# Tuning a minibinder against ribose 1,5-bisphosphate phosphokinase

The target, ribose 1,5-bisphosphate phosphokinase from Alphaproteobacteria: MTEKFSKVGTLIFVVGPSGSGKDTLINSAKGFLSKEKFTFITREITRSADAGGEDHIEISKRNFDRKVKAGEYALHWQANGHCYGINKELNQLLSDGKTIVLNGSRAAVSTARELYPQLQIVQINVPVEILRNRLKERKRETEQEIEARLSRATEWRLEEEGLHHFSNDQPIELSIKSFVSLLNRIS

The starting binder, 68 residues long: QYGGVSEEVYREMVRIARDIWEILQELAAKGLITPEEARKFLVEITLELMEDDEDEVVKRVIEEVLSQ

Modelled complex:
Amino acid sequence: MTEKFSKVGTLIFVVGPSGSGKDTLINSAKGFLSKEKFTFITREITRSADAGGEDHIEISKRNFDRKVKAGEYALHWQANGHCYGINKELNQLLSDGKTIVLNGSRAAVSTARELYPQLQIVQINVPVEILRNRLKERKRETEQEIEARLSRATEWRLEEEGLHHFSNDQPIELSIKSFVSLLNRIS
Amino acid sequence: QYGGVSEEVYREMVRIARDIWEILQELAAKGLITPEEARKFLVEITLELMEDDEDEVVKRVIEEVLSQ
């Protein structure tokens, strides 16, 4: 006889800016994770297609607003001048006991925790390449010292339940293996 | 008050941006970048780091750091 509190699936937000290597980690992890247990959901974003970056579904603001009114999103939020939506199929996948990995946003965390109390967050710490490239053009100070200071400055230091820190700071093959291990441990 | 982030999260965002600003100000004092470049870099770096945070919160973080 099954209790009504059968295990529900796990929702994993992977957060970090586009320069963190987040998209590469997520896409590479797909090849190493159980397809019976893990599912990846693509975000719908009002952002125009770009020359690279996240593999998202582009949607117009008008169609986004229509889907919100029609109740087609399990989650939706705004950040960086764009609107984001996650299709309500999320709920069925979680009911089926799947572990859902999605490209998340800190802006959505408050709402998502309210709706999904078991939300897990993987915070990818950002490498400091953004400033390094600008300073390379100047070539006026030791890049290594500046990078070390920026790395410490940009490190997310808060701890909270369900928050997992991940440093994308190893050769890509090792970083992928560590990321896959983390996702399996959370699931 | 902080657009759906807790006070602790907001303070951490400010701490990150402030620490970056201090580094940029030191570079400007050494003549490695101009003061105008330092302000531009703070805005660009913070916006990129906090790409997935709410726009009003990030704007407030930057404004708070620059007003100090």

In the starting model, binder helix 1 lay along the target from I146 to L158, a largely nonpolar stretch that includes W156. Helix 2 met target V126, I130, L131 and R134, and the acidic loop after it reached target S18, K22 and R106. Every structure and outcome here came from computation, with nothing measured at the bench. Each mutant was compared with the working design, meaning the best sequence up to that point.

## 1. R15Q+I23F

Predicted affinity following R15Q+I23F turned out far lower. Binder R15 had hydrogen-bonded to the backbone of target A153 and E155, while I23 rested against target R149 and L150. Glutamine may have fallen short, or phenylalanine may have crowded the target helix, but the mutant could not be placed reliably enough to tell.

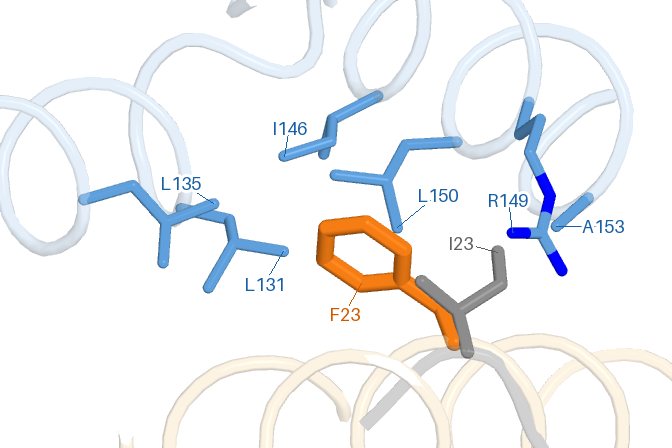
I23F laid onto the earlier pose, with the old side chain gray, the new one orange, and target residues including I146, R149 and L150 blue. In every panel, a dashed line is a polar contact in that particular model; some don't hold up in repeat predictions, and the text doesn't count them.

## 2. R15Q+E54D

With R15Q+E54D present, the binder's modelled hold on the target loosened. Besides replacing R15 again, this mutant shortened E54, which had touched target A107. No dependable pose emerged. The repeated setback suggested that arginine's reach mattered, although R15Q was never tested alone.

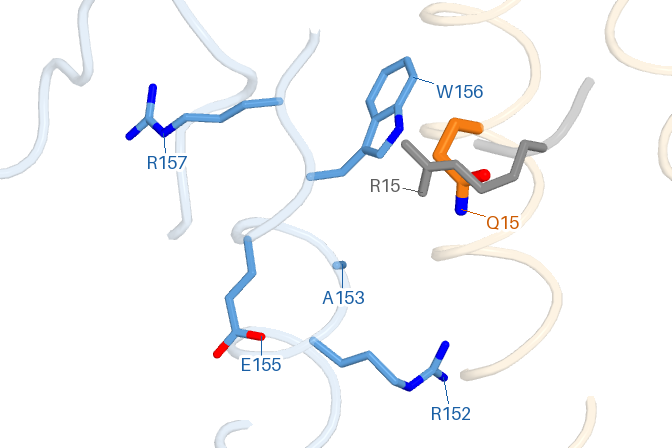
R15Q beside target A153, E155 and R157.

## 3. D19I+L49E

D19I+L49E was predicted to weaken binding greatly. Binder D19 had lain against target A153, and L49 against target V126 and T154. The new contacts were uncertain. Burying a carboxylate among uncharged residues is costly, which may implicate L49E, though D19I could have contributed.

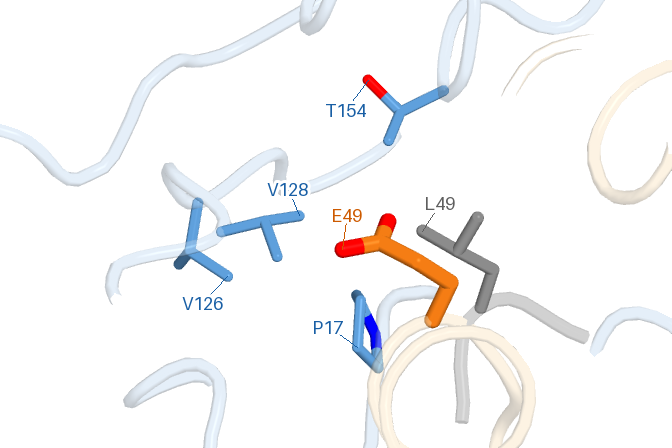
L49E among target P17, V126, V128 and T154.

## 4. L32K+F41D+E51K

L32K+F41D+E51K weakened the computed interaction. Binder L32 had grazed target R138, F41 had leaned on target R134, and E51 had hydrogen-bonded to target S18. The lysines may have been unwelcome on this arginine-rich surface, and aspartate lacks phenylalanine's broad face, but there was no trustworthy pose to check. The starting sequence remained the working design.

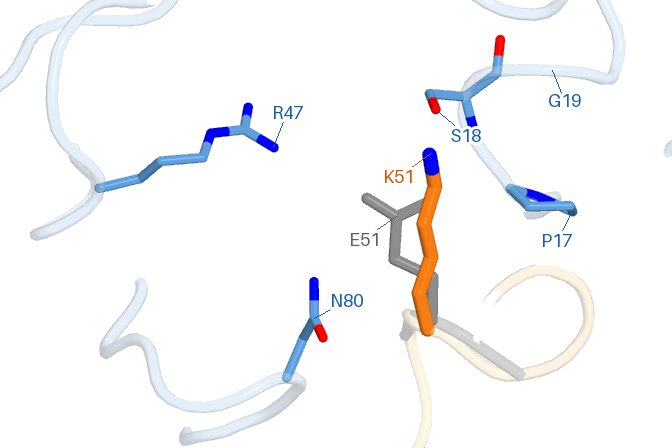
E51K laid onto the earlier pose, near target P17, S18, R47 and N80.

## 5. L27W+L49Q

For the binder carrying L27W+L49Q, predicted association was favored over the working design. L27 had reached only target I146, whereas the larger tryptophan also covered target L131, L135 and T142. At the end of helix 2, Q49 kept target T154 and traded V126 for V128.

The whole pose shifted, bringing binder I16 against target T154 but breaking E51's hydrogen bonds to target S18 and D52's salt bridge to target K22. Either mutation could have driven the gain, and both were carried forward.

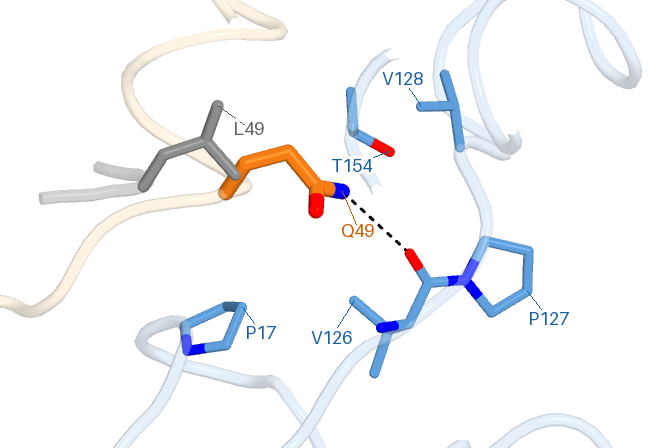
L49Q beside target V126, V128 and T154.

## 6. W27L+L32E

Computed affinity after W27L+L32E came out higher. Restoring leucine shrank position 27's footprint back to target I146. In the binder's nearby loop, L32 had only brushed target R134 and T142, while E32 formed a salt bridge with target R138 and a backbone hydrogen bond with R134. Charge pairing plausibly outweighed the lost tryptophan contacts. The working design became the start plus L32E+L49Q.

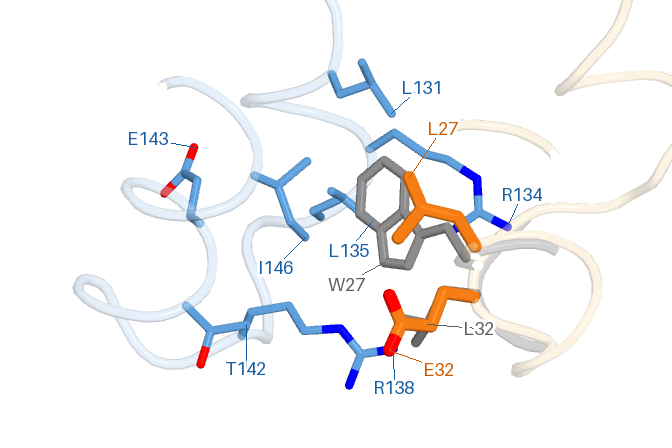
W27L and L32E with target R134, R138, T142 and I146.

## 7. V9F+I23L

Once V9F+I23L was in place, the predicted grip loosened. Binder F9 kept valine's contact with target W156 and added target R106, and L23 met target R149 and L150 just as isoleucine had. Elsewhere, binder I45 lost target L150, but E51 gained a salt bridge to target R106. These contacts did not clearly explain the decline.

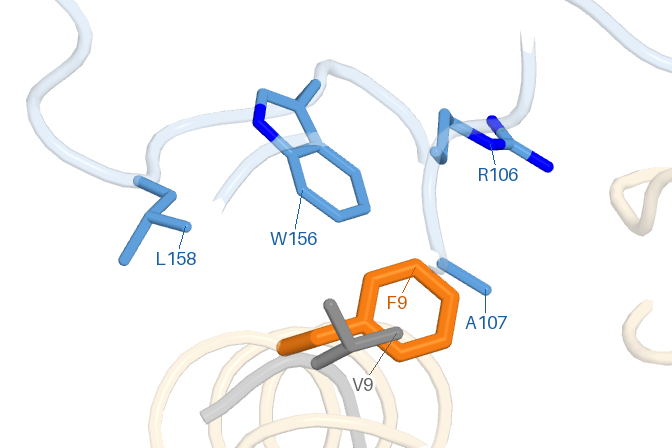
V9F near target R106, A107, W156 and L158.

## 8. I23L+F41D+Q49L

In the calculations, I23L+F41D+Q49L weakened binding sharply. Binder F41 had covered target L131 and R134, but D41 hardly reached R134, despite its complementary charge. L49 retained target T154 and lost V128, while position 23 kept its partners.

The pose moved, restoring binder E51's hydrogen bonds to target S18 but separating I16 from target T154 and I45 from target L150. Poorer helix packing was a likely cause, with no single mutation isolated.

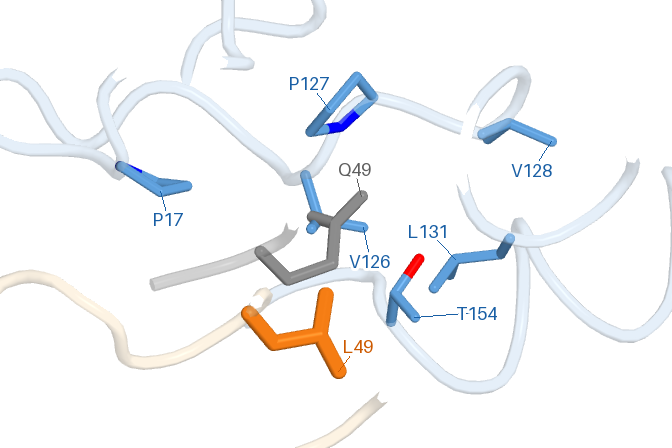
Q49L among target V126, V128, L131 and T154.

## 9. E8D+I20P

E8D+I20P severely weakened the modelled interaction. Binder E8 had touched target L158, and I20 had sat against target T154. The mutant had no convincing placement. Proline lacks the backbone NH that a helix needs, so in the middle of helix 1 it probably distorted the binding face.

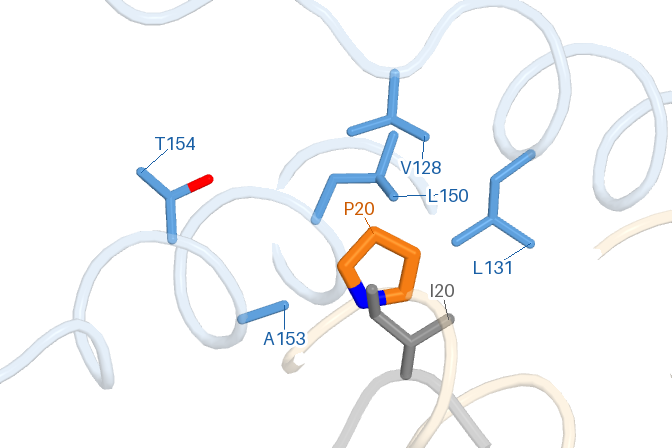
I20P facing target L150, A153 and T154.

## 10. I20M+D52N

With I20M+D52N, predicted association was strongly disfavored relative to the working design. Binder I20 had contacted target T154, and D52 target S18; their replacements could not be located with confidence. Flexible methionine may have fitted less well than branched isoleucine, or neutralizing D52 may have reduced attraction to the region around target K22.

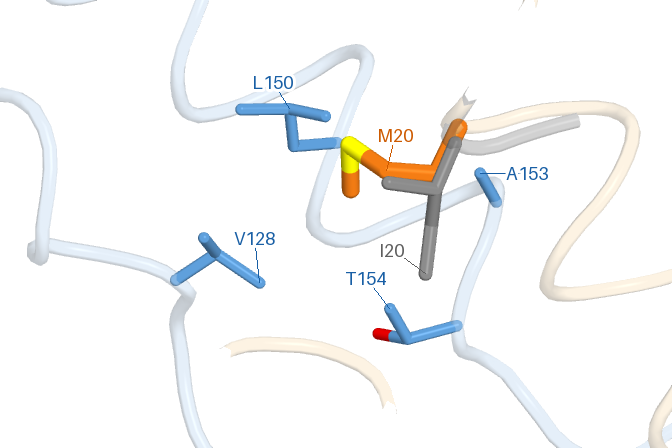
I20M laid onto the earlier pose, with target V128, L150, A153 and T154.

## 11. I20L+E48Y+E56D

Expected affinity following I20L+E48Y+E56D was much lower. Binder L20 lost target T154 and only skimmed L150 and A153. Y48 reached target V126, where glutamate had merely grazed target P17, and position 56 stayed marginal at target N80. Binder Q49 also lost target T154.

Leucine, methionine and proline at position 20 had now all accompanied large losses. That suggested isoleucine's shape mattered, although each came with other mutations.

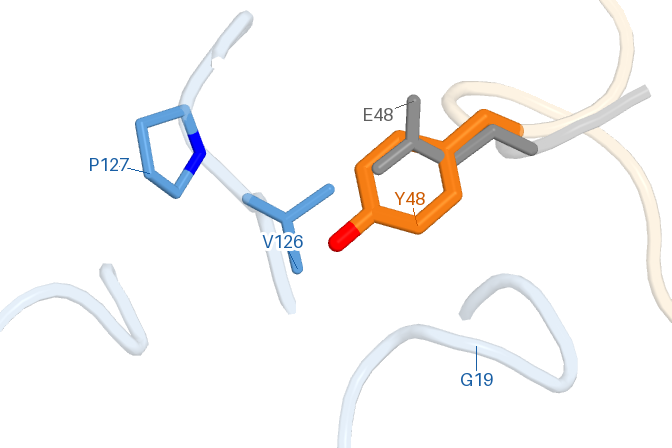
E48Y near target G19, V126 and P127.

## 12. Q49H+E54L+D55P

With Q49H+E54L+D55P present, the computed hold tightened. Binder H49 kept glutamine's contacts with target V128 and T154, and also nestled against target V126 and hydrogen-bonded to its backbone. A flat ring with polar nitrogens can do both jobs. L54 gave up glutamate's salt bridge to target R106, while P55 settled against target N80, which aspartate had scarcely reached. Proline is often comfortable at the start of a helix, as here in helix 3.

Nearby, binder D52 and D53 gained salt bridges to target K22 and R43, respectively, and E48's backbone bonded to that of target G19. A better-seated loop may therefore have contributed. All three mutations entered the working design.

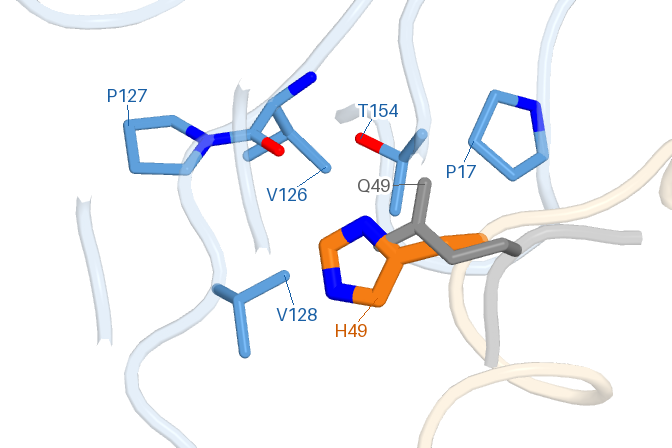
Q49H among target P17, V126, V128 and T154.

## 13. E12D+E48Y

E12D+E48Y was predicted to reduce binding drastically. Binder E12 had lain along target W156, R157 and L158, hydrogen-bonding to the backbone of R157 and L158, while E48 had met target G19. The mutant's pose was unresolved. Aspartate may have been too short for those bonds, and tyrosine at 48 again accompanied a large loss.

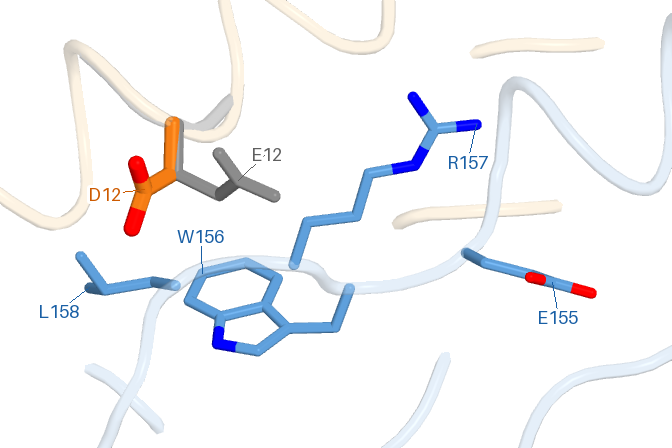
E12D laid onto the earlier pose, beside target W156, R157 and L158.

## 14. I23L+L47F+E51N

I23L+L47F+E51N left the predicted interaction far weaker. Binder L23 still met target R149 and L150, but F47 lost leucine's faint contact with target S18. N51 left target R106 and only brushed P17 and S18. Binder I20 and I45 both lost target L150, and E48's backbone bond to target G19 disappeared. Lost charge near R106 or subtly altered packing could have been responsible.

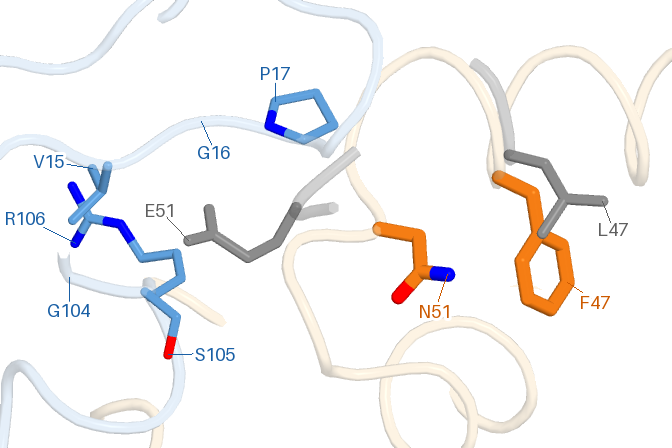
E51N and L47F with target G16, P17, S105 and R106.

## 15. I45M+L47E+E56F

For the binder carrying I45M+L47E+E56F, modelled association was heavily disfavored against the working design. Binder M45 kept target V128 and L150 but exchanged I130 for L131. Position 47 still grazed target S18, and position 56 kept its backbone hydrogen bond to target N80. Binder E12 lost its bond to target L158, and I20 lost target L150. These modest changes only partly explained so large a drop.

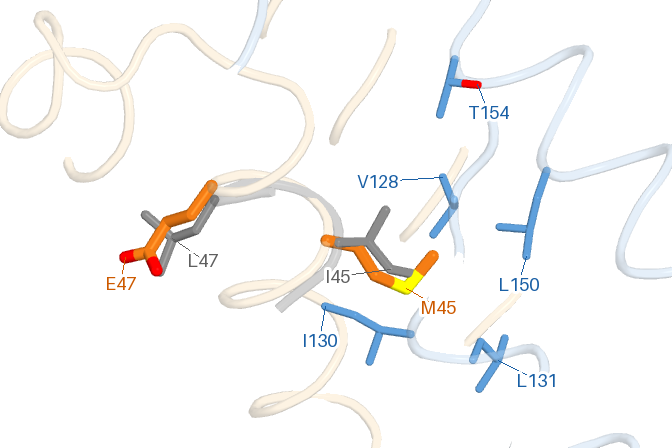
I45M and L47E with target V128, I130, L131 and L150.

## The resulting design

The best design was mutant 12, which differed from the start by L32E+L49H+E54L+D55P. It was predicted to bind far better than the start, with a confidently modelled interface.

Its sequence: QYGGVSEEVYREMVRIARDIWEILQELAAKGEITPEEARKFLVEITLEHMEDDLPEVVKRVIEEVLSQ

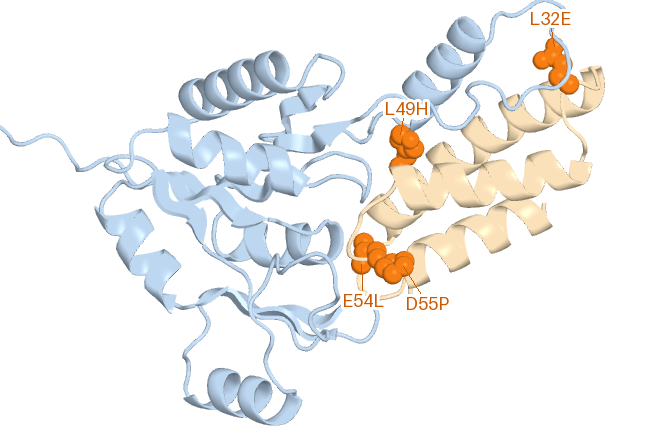
The final complex, with the target pale blue, the binder pale orange, and side chains that differ from the start as orange spheres.

## What this target wants from a binder

Because mutations always came in groups, preferences at single positions are inferences. On binder helix 1, the predictions favored long polar side chains, E12 and R15, that reach the target backbone between A153 and L158. They also favored compact, branched hydrophobic residues: V9 and I16 against target W156, and I20 and I23 around target L150.

On helix 2, they favored aromatic F41 over target L131 and R134, I45 against target V128 and L150, and a hydrogen-bonding residue at 49, histidine in the best design. Acidic residues suited the basic surroundings: binder E26 near target R149, E32 and E44 near the target's R134–R138 loop, and D52 and D53 at target K22 and R43. The acid at binder position 54 was dispensable alongside H49 and P55.

The predictions disfavored designs that put proline within helix 1, shortened E12 or R15, or replaced I20, I23 or I45, even conservatively. They also ran against designs with aspartate at 41, tyrosine at 48, glutamate at 49, or no negative charge at 51 or 52.